Side-chain substitutions in a minibinder against the FKBP-type domain of trigger factor

The starting design was a 75-residue, three-helix minibinder, modelled with its third helix lying against the FKBP-type PPIase domain of trigger factor from Nocardia farcinica. All structures and effects described here were predicted by computation, and none was measured experimentally.

Target sequence: GDFVSIDLSATVDGQEVPEASTTGLSHEVGSGQLIEGLDEALIGLSAGESKEFTSTLVAGEHAGKEAVITVTVQSVKERELP

Starting binder sequence: MNVSPERLDRLIEEAERLYRRYRRRARRSGSARDRYIARFLRFLIRELRAARRGDPRNPSEVVFVFAVFRAMIED

Predicted structure:
């Protein structure tokens, strides 16, 4: 799929995790990833749009907490498509 | 990539310290939670070391996951 440039941030128990904030991450849509739910959240987003989704990561089931991840699309890169 | 080799080295050291701590806690508590935390940290150490060698597709995702997971386990 397409490559997108995204920003990621997260809260845990309503508290921001500033060291997790990431800007300009280049992500190939539809690739495997460590962040469960990311590719689904990106479906239908355009540049400048954001979505929140809940993730337990791969291991969160046993950790007892969930993260709320905010993804913002900065741009859609067309290297792999038109 | 925005993740330097030096940053990855520091993150690996942090993850290893946390792994040893939670492994010890698991032995003391018998808690399934502490055992699983230790096992997931071991997995993350493996992923961080792969990123340090240049193997993973996107090392920024691994760093993000470790930072969030660390926050998920800190009380």
């Amino acid at each position: 799929g397409d490559f997108v440039s995204i920003d990621l941030s997260a809260t845990v128990d309503g508290q921001e995790v500033p060291e997790a904030s990431t800007t300009g991450l280049s992500h190939e849509v539809g690739s495997g990833q460590l962040i469960e739910g990311l590719d689904e959240a990106l479906i239908g987003l355009s540049a400048g749009e954001s979505k929140e989704f809940t993730s337990t990561l791969v291991a969160g089931e046993h950790a007892g907490k969930e993260a709320v991840i905010t993804v913002t699309v900065q741009s859609v890169k067309e290297r792999e498509l038109p | 990539m925005n993740v330097s080799p030096e940053r990855l080295d520091r993150l690996i050291e942090e993850a290893e310290r946390l792994y040893r701590r939670y492994r010890r806690r698991a032995r003391r508590s018998g808690s399934a939670r502490d055992r699983y935390i230790a096992r997931f940290l071991r997995f993350l150490i493996r992923e961080l070391r792969a990123a340090r060698r240049g193997d993973p597709r996107n090392p920024s995702e691994v760093v993000f996951v470790f930072a969030v997971f660390r926050a998920m386990i800190e009380d």

On binder helix 3, F64 sat among target L8, S9, A10, A20, I35 and I69, while binder V68, F69 and M72 gathered around target L57. Helix 2 lay against target L34 and the target loop running from V58 to A63. The binder loop between these helices reached target L25, S26 and E28. Each variant was made from the best design so far, the incumbent, and compared with it.

The first variant carried F64L, replacing the helix 3 ring that touched target L8, I35, I69 and their neighbors. The change greatly decreased predicted affinity for the target. No reliable bound arrangement emerged for this variant. Leucine is hydrophobic but smaller than phenylalanine, and probably could not fill the same space.

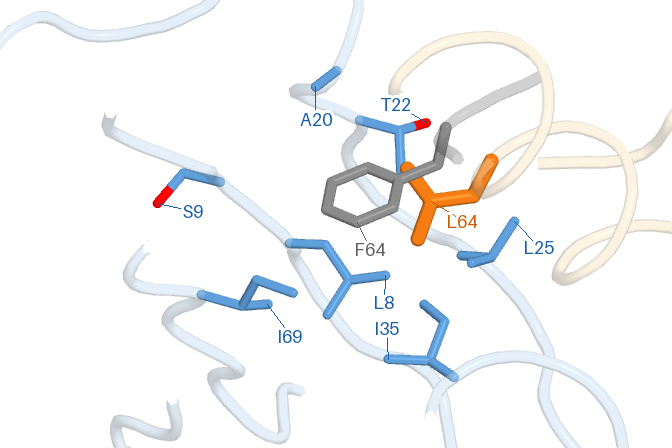
Binder F64L is shown with target L8, S9, A20, T22, L25, I35 and I69, with the old side chain gray, the new one orange and target residues blue. Here and below, any dashes link polar atoms that lie close in one sampled model; the text follows the consensus of the predictions, so the two can differ.

Next, R57K and F64Y were examined together. Binder loop residue R57 had formed a salt bridge with target E28, and F64 had occupied its largely nonpolar pocket. Predicted binding was sharply diminished by the pair. The binder could not be placed with confidence, so contacts offered no way to separate the two substitutions.

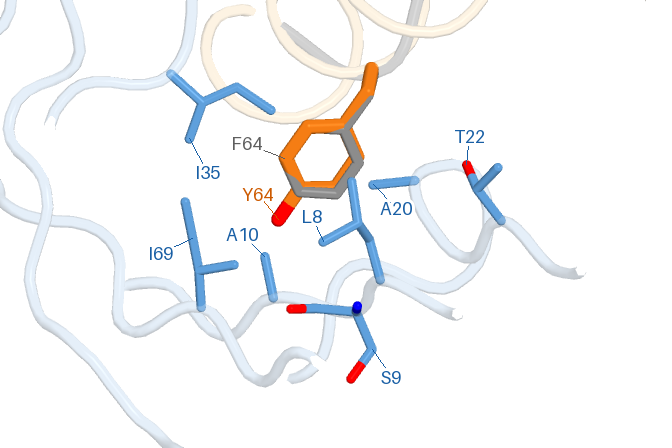
Binder F64Y is shown near target L8, A10, A20, I35 and I69, with the variant laid onto the earlier design's pose.

S60K altered a serine early in helix 3 that rested against target L25. With it applied, modelled binding was enhanced, and this variant became the incumbent. The lysine kept the L25 contact, reached target T22 and hydrogen-bonded to the backbone of target T23 and G24. Its length probably let it lie along a strand that serine could reach only in part.

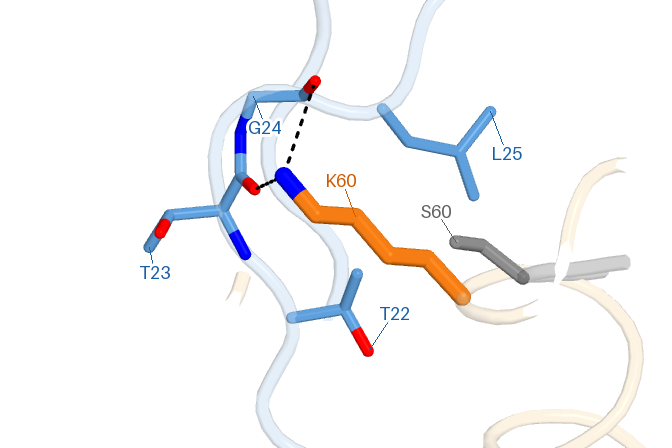
Binder S60K is shown with target T22, T23, G24 and L25.

M1S changed the binder's N-terminal residue, which only grazed target T23. It left predicted affinity higher and was carried forward with S60K. The serine made no persistent contact with the target. Elsewhere, binder E61 picked up packing against target I35, and binder N58 lost its packing against target L25. These shifts did not clearly explain the gain.

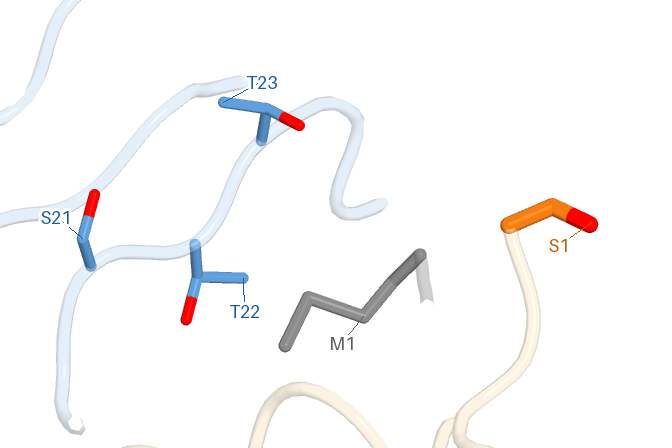
Binder M1S is shown with target S21, T22 and T23.

F64Y was then made alone, adding a hydroxyl to the ring held among target L8, S9, A10, A20, I35 and I69. The computed interaction suffered severely. The tyrosine hydrogen-bonded to the S9 backbone but no longer packed against S9, A10 or I69, and binder R7 lost a hydrogen bond to the backbone of target E19. Together with F64L, this suggested a pocket closely fitted to phenylalanine. It also meant that F64Y could have accounted for the earlier result with R57K.

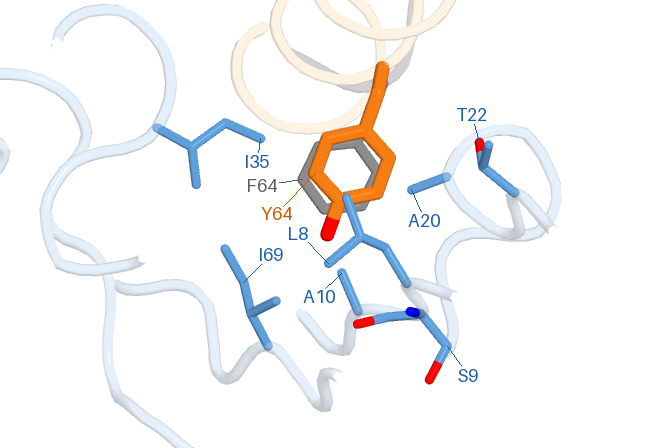
Binder F64Y is shown with target L8, S9, A10, A20, T22, I35 and I69.

Another variant combined Y36S in helix 2 with V65N in helix 3. Y36 had touched target A59 and H62 and hydrogen-bonded to the backbone of V58 and A59, while V65 had lain against target L34 and I35. Predicted recognition of the target was poorer than in the incumbent. The serine retained only H62, the asparagine retained only L34, and binder F40 lost contact with target V58. Either removing the ring or placing a polar amide beside aliphatic residues could have been responsible.

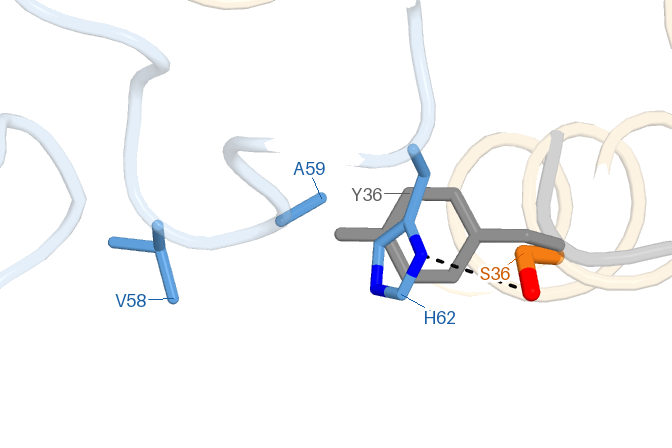
Binder Y36S is shown with target V58, A59 and H62.

F40D and F69Y replaced two binder phenylalanines, the first in helix 2 against target V58 and the second in helix 3 against target L57 and A59. The double change increased predicted affinity, and both substitutions joined the incumbent. D40 lay against target A59 and Y69 against target L57 and G60, while binder Y36 gave up its contacts with A59. More polar side chains may have suited the edge of this target loop, although neither substitution could be credited separately.

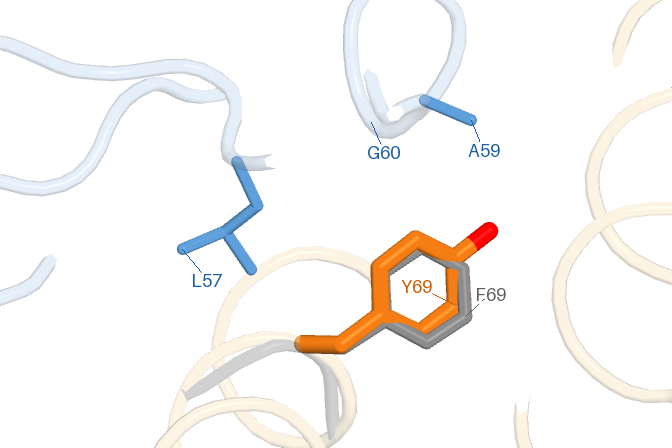
Binder F69Y is shown with target L57, A59 and G60.

D40K was examined with M72L. Binder D40 had touched target A59, and M72, late in helix 3, had reached target V12, T56, L57, G60, A63 and K65. Modelled binding was diminished by the combination. K40 found no lasting partner, and L72 exchanged target T56, G60 and A63 for target E66 and A67. Flexible methionine may have followed the loop better than branched leucine, but the charge reversal at binder position 40 was also a possible cause.

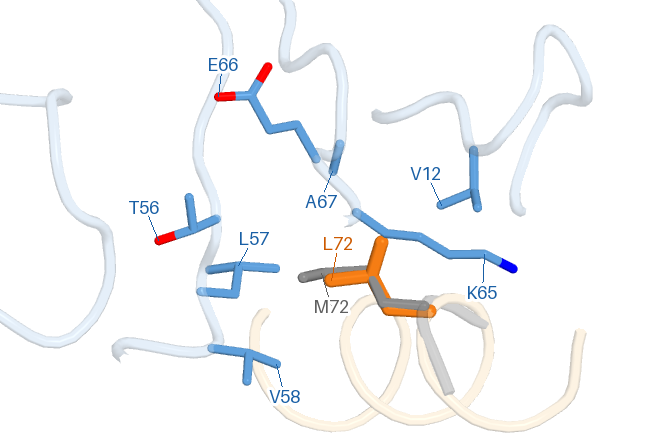
Binder M72L is shown with target V12, T56, L57, V58, K65, E66 and A67.

V68W put tryptophan in place of a helix 3 valine that met target A10 and L57. With this substitution, binding was predicted to be greatly reduced. The tryptophan touched target A10, E66 and A67 and hydrogen-bonded to the T11 backbone, but lost L57. Binder R7, K60 and M72 also lost their respective contacts with target E19, T22 and V12. The indole was probably too bulky for the site and disturbed the seating of the binder.

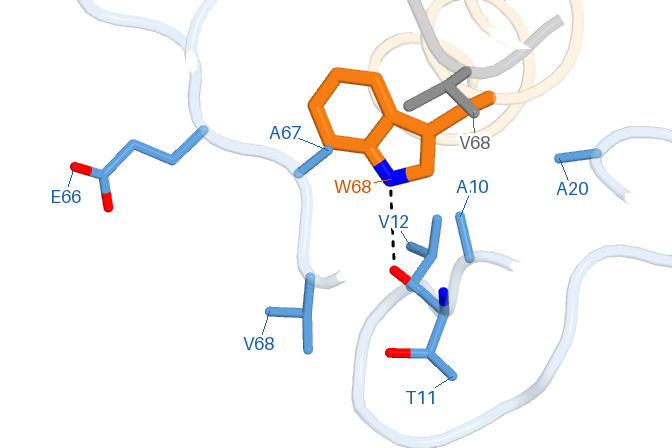
Binder V68W is shown with target A10, T11, V12, A20, E66, A67 and V68.

R33W and R39Y exchanged two helix 2 arginines for aromatic residues. R33 had hydrogen-bonded to the backbone of target A63, whereas R39 had only brushed target H62. The pair left computed affinity lower. W33 packed against H62 and A63 and bonded to the H62 backbone instead, while Y39 made no stable contact. The contacts gave no clear reason, though losing two positive charges near an acidic target may have mattered.

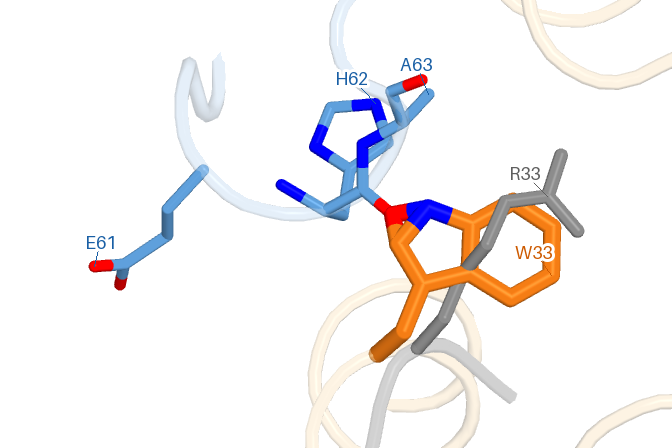
Binder R33W is shown with target E61, H62 and A63.

Y36R was paired with E74P. Binder Y36 had rested on target H62, and the backbone of E74, in the binder's C-terminal tail, had hydrogen-bonded to target K65. The predicted interaction suffered. R36 still met H62, but P74 lost the hydrogen bond and only skimmed target A63. Proline may have constrained the tail unfavorably, although a cost from removing the tyrosine ring could not be excluded.

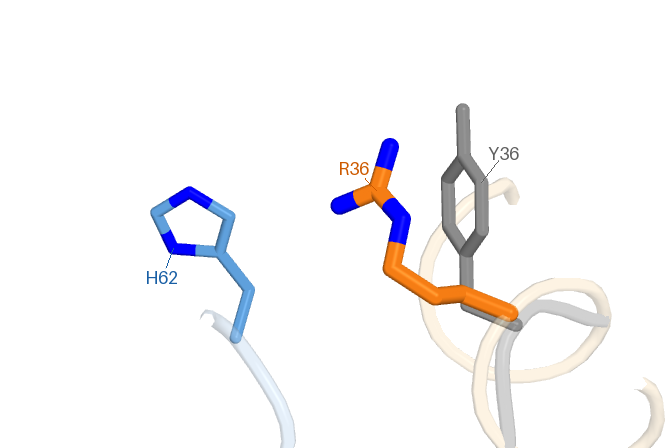
Binder Y36R is shown with target H62.

R39G removed the helix 2 side chain that lay just within reach of target H62. Predicted recognition was about equal to that of the incumbent, which was retained. The glycine had no consistent contact with the target, and the arginine had apparently contributed little. This pointed tentatively to R33W as the costlier half of the earlier aromatic pair.

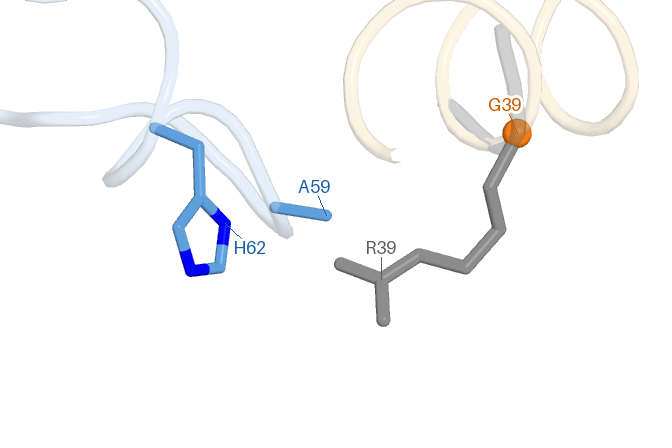
Binder R39G is shown with target A59 and H62.

N58L replaced a binder loop asparagine that hydrogen-bonded to the backbone of target S26. The change did not appreciably alter predicted affinity and was not kept. The leucine lost the bond and formed nothing lasting in its place. A peripheral hydrogen bond of this kind may have been worth little more than a bond to water.

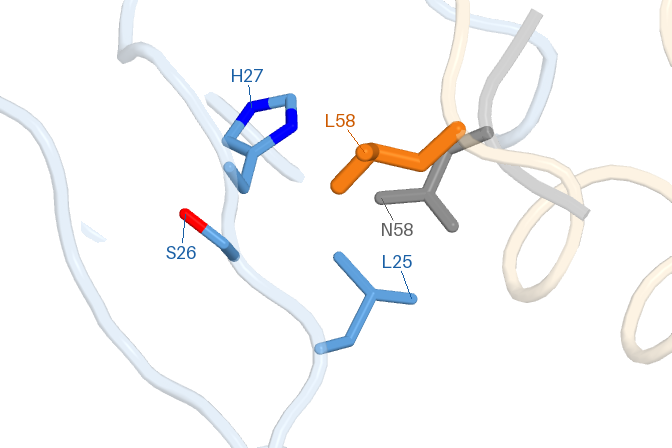
Binder N58L is shown with target L25, S26 and H27.

Y69P exchanged the helix 3 tyrosine lying against target L57 and G60 for proline. With it applied, binding was predicted to fall steeply. No dependable model of the complex was obtained. Proline lacks the backbone amide hydrogen that a helix relies on, so besides removing the ring, it probably distorted the main binding helix.

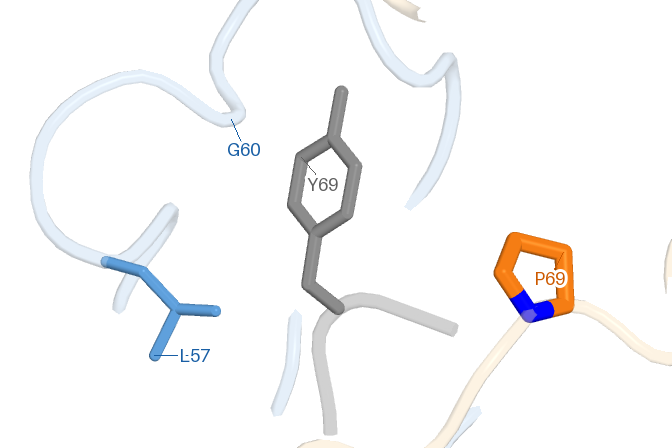
Binder Y69P is shown near target L57 and G60, with the variant laid onto the earlier design's pose.

N58L was examined again alongside K60Q. Binder N58 had bonded to target S26, while K60 had packed against target T22 and L25 and bonded to the backbone between them. Modelled binding was essentially unaffected, and the incumbent stood. L58 again lacked a partner, and Q60 kept the packing without the hydrogen bonds. The earlier gain from S60K therefore probably owed more to side-chain reach than to charge or hydrogen bonding.

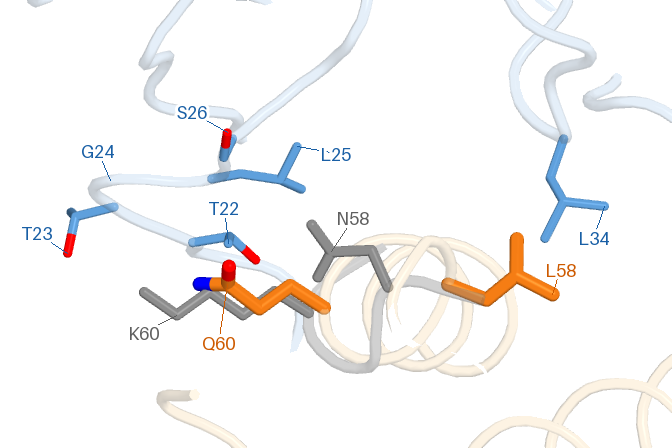
Binder K60Q and N58L are shown with target T22, T23, G24, L25, S26 and L34.

D55E was combined with E61V. Binder loop residue D55 had made no sustained contact with the target, while binder E61, in helix 3, had leaned on target L34. The pair left predicted affinity about where it was and was not carried forward. E55 likewise found no partner, and V61 touched target L25, L34 and I35. The contacts did not explain why this wider nonpolar packing brought no gain.

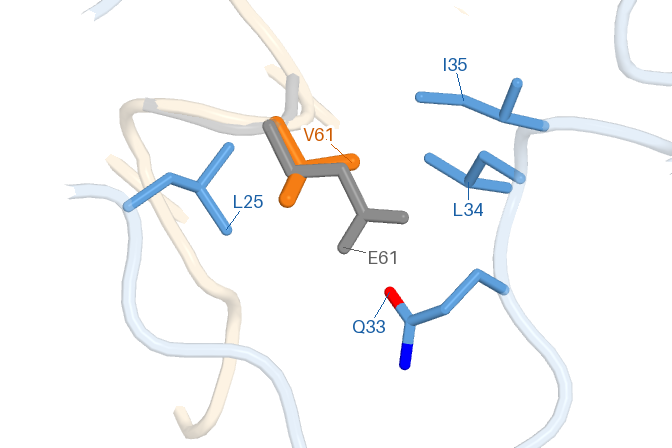
Binder E61V is shown with target L25, Q33, L34 and I35.

The best design overall carried M1S, F40D, S60K and F69Y. It was predicted to bind far better than the starting design, and its interface was modelled with confidence.

Final binder sequence: SNVSPERLDRLIEEAERLYRRYRRRARRSGSARDRYIARDLRFLIRELRAARRGDPRNPKEVVFVFAVYRAMIED

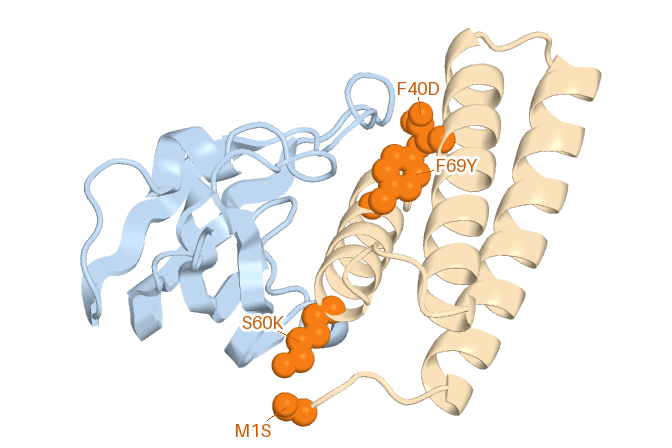
The whole final complex is shown with the target pale blue, the binder pale orange and the side chains that differ from the start as orange spheres.

Taken together, the predictions favored an unbroken binder helix 3 presenting a closely fitted, mostly nonpolar face. This meant phenylalanine at position 64 for the pocket lined by target L8, A10, I35 and I69, and a compact residue such as valine at position 68 between target A10 and L57. A long side chain at binder position 60, lysine or glutamine, suited target T22 and L25. Paired substitutions gave less certain support to binder V65 against target L34 and I35, and to binder R33, Y36, D40, Y69 and M72 along the target loop from T56 to K65. Serine was preferred to methionine at the binder's N terminus for no evident reason, while binder positions 39, 55, 58 and 61 tolerated the changes tried. The predictions weighed most heavily against shrinking the side chain or adding a hydroxyl at binder position 64, placing a bulky ring at 68, and interrupting the helix with proline at 69.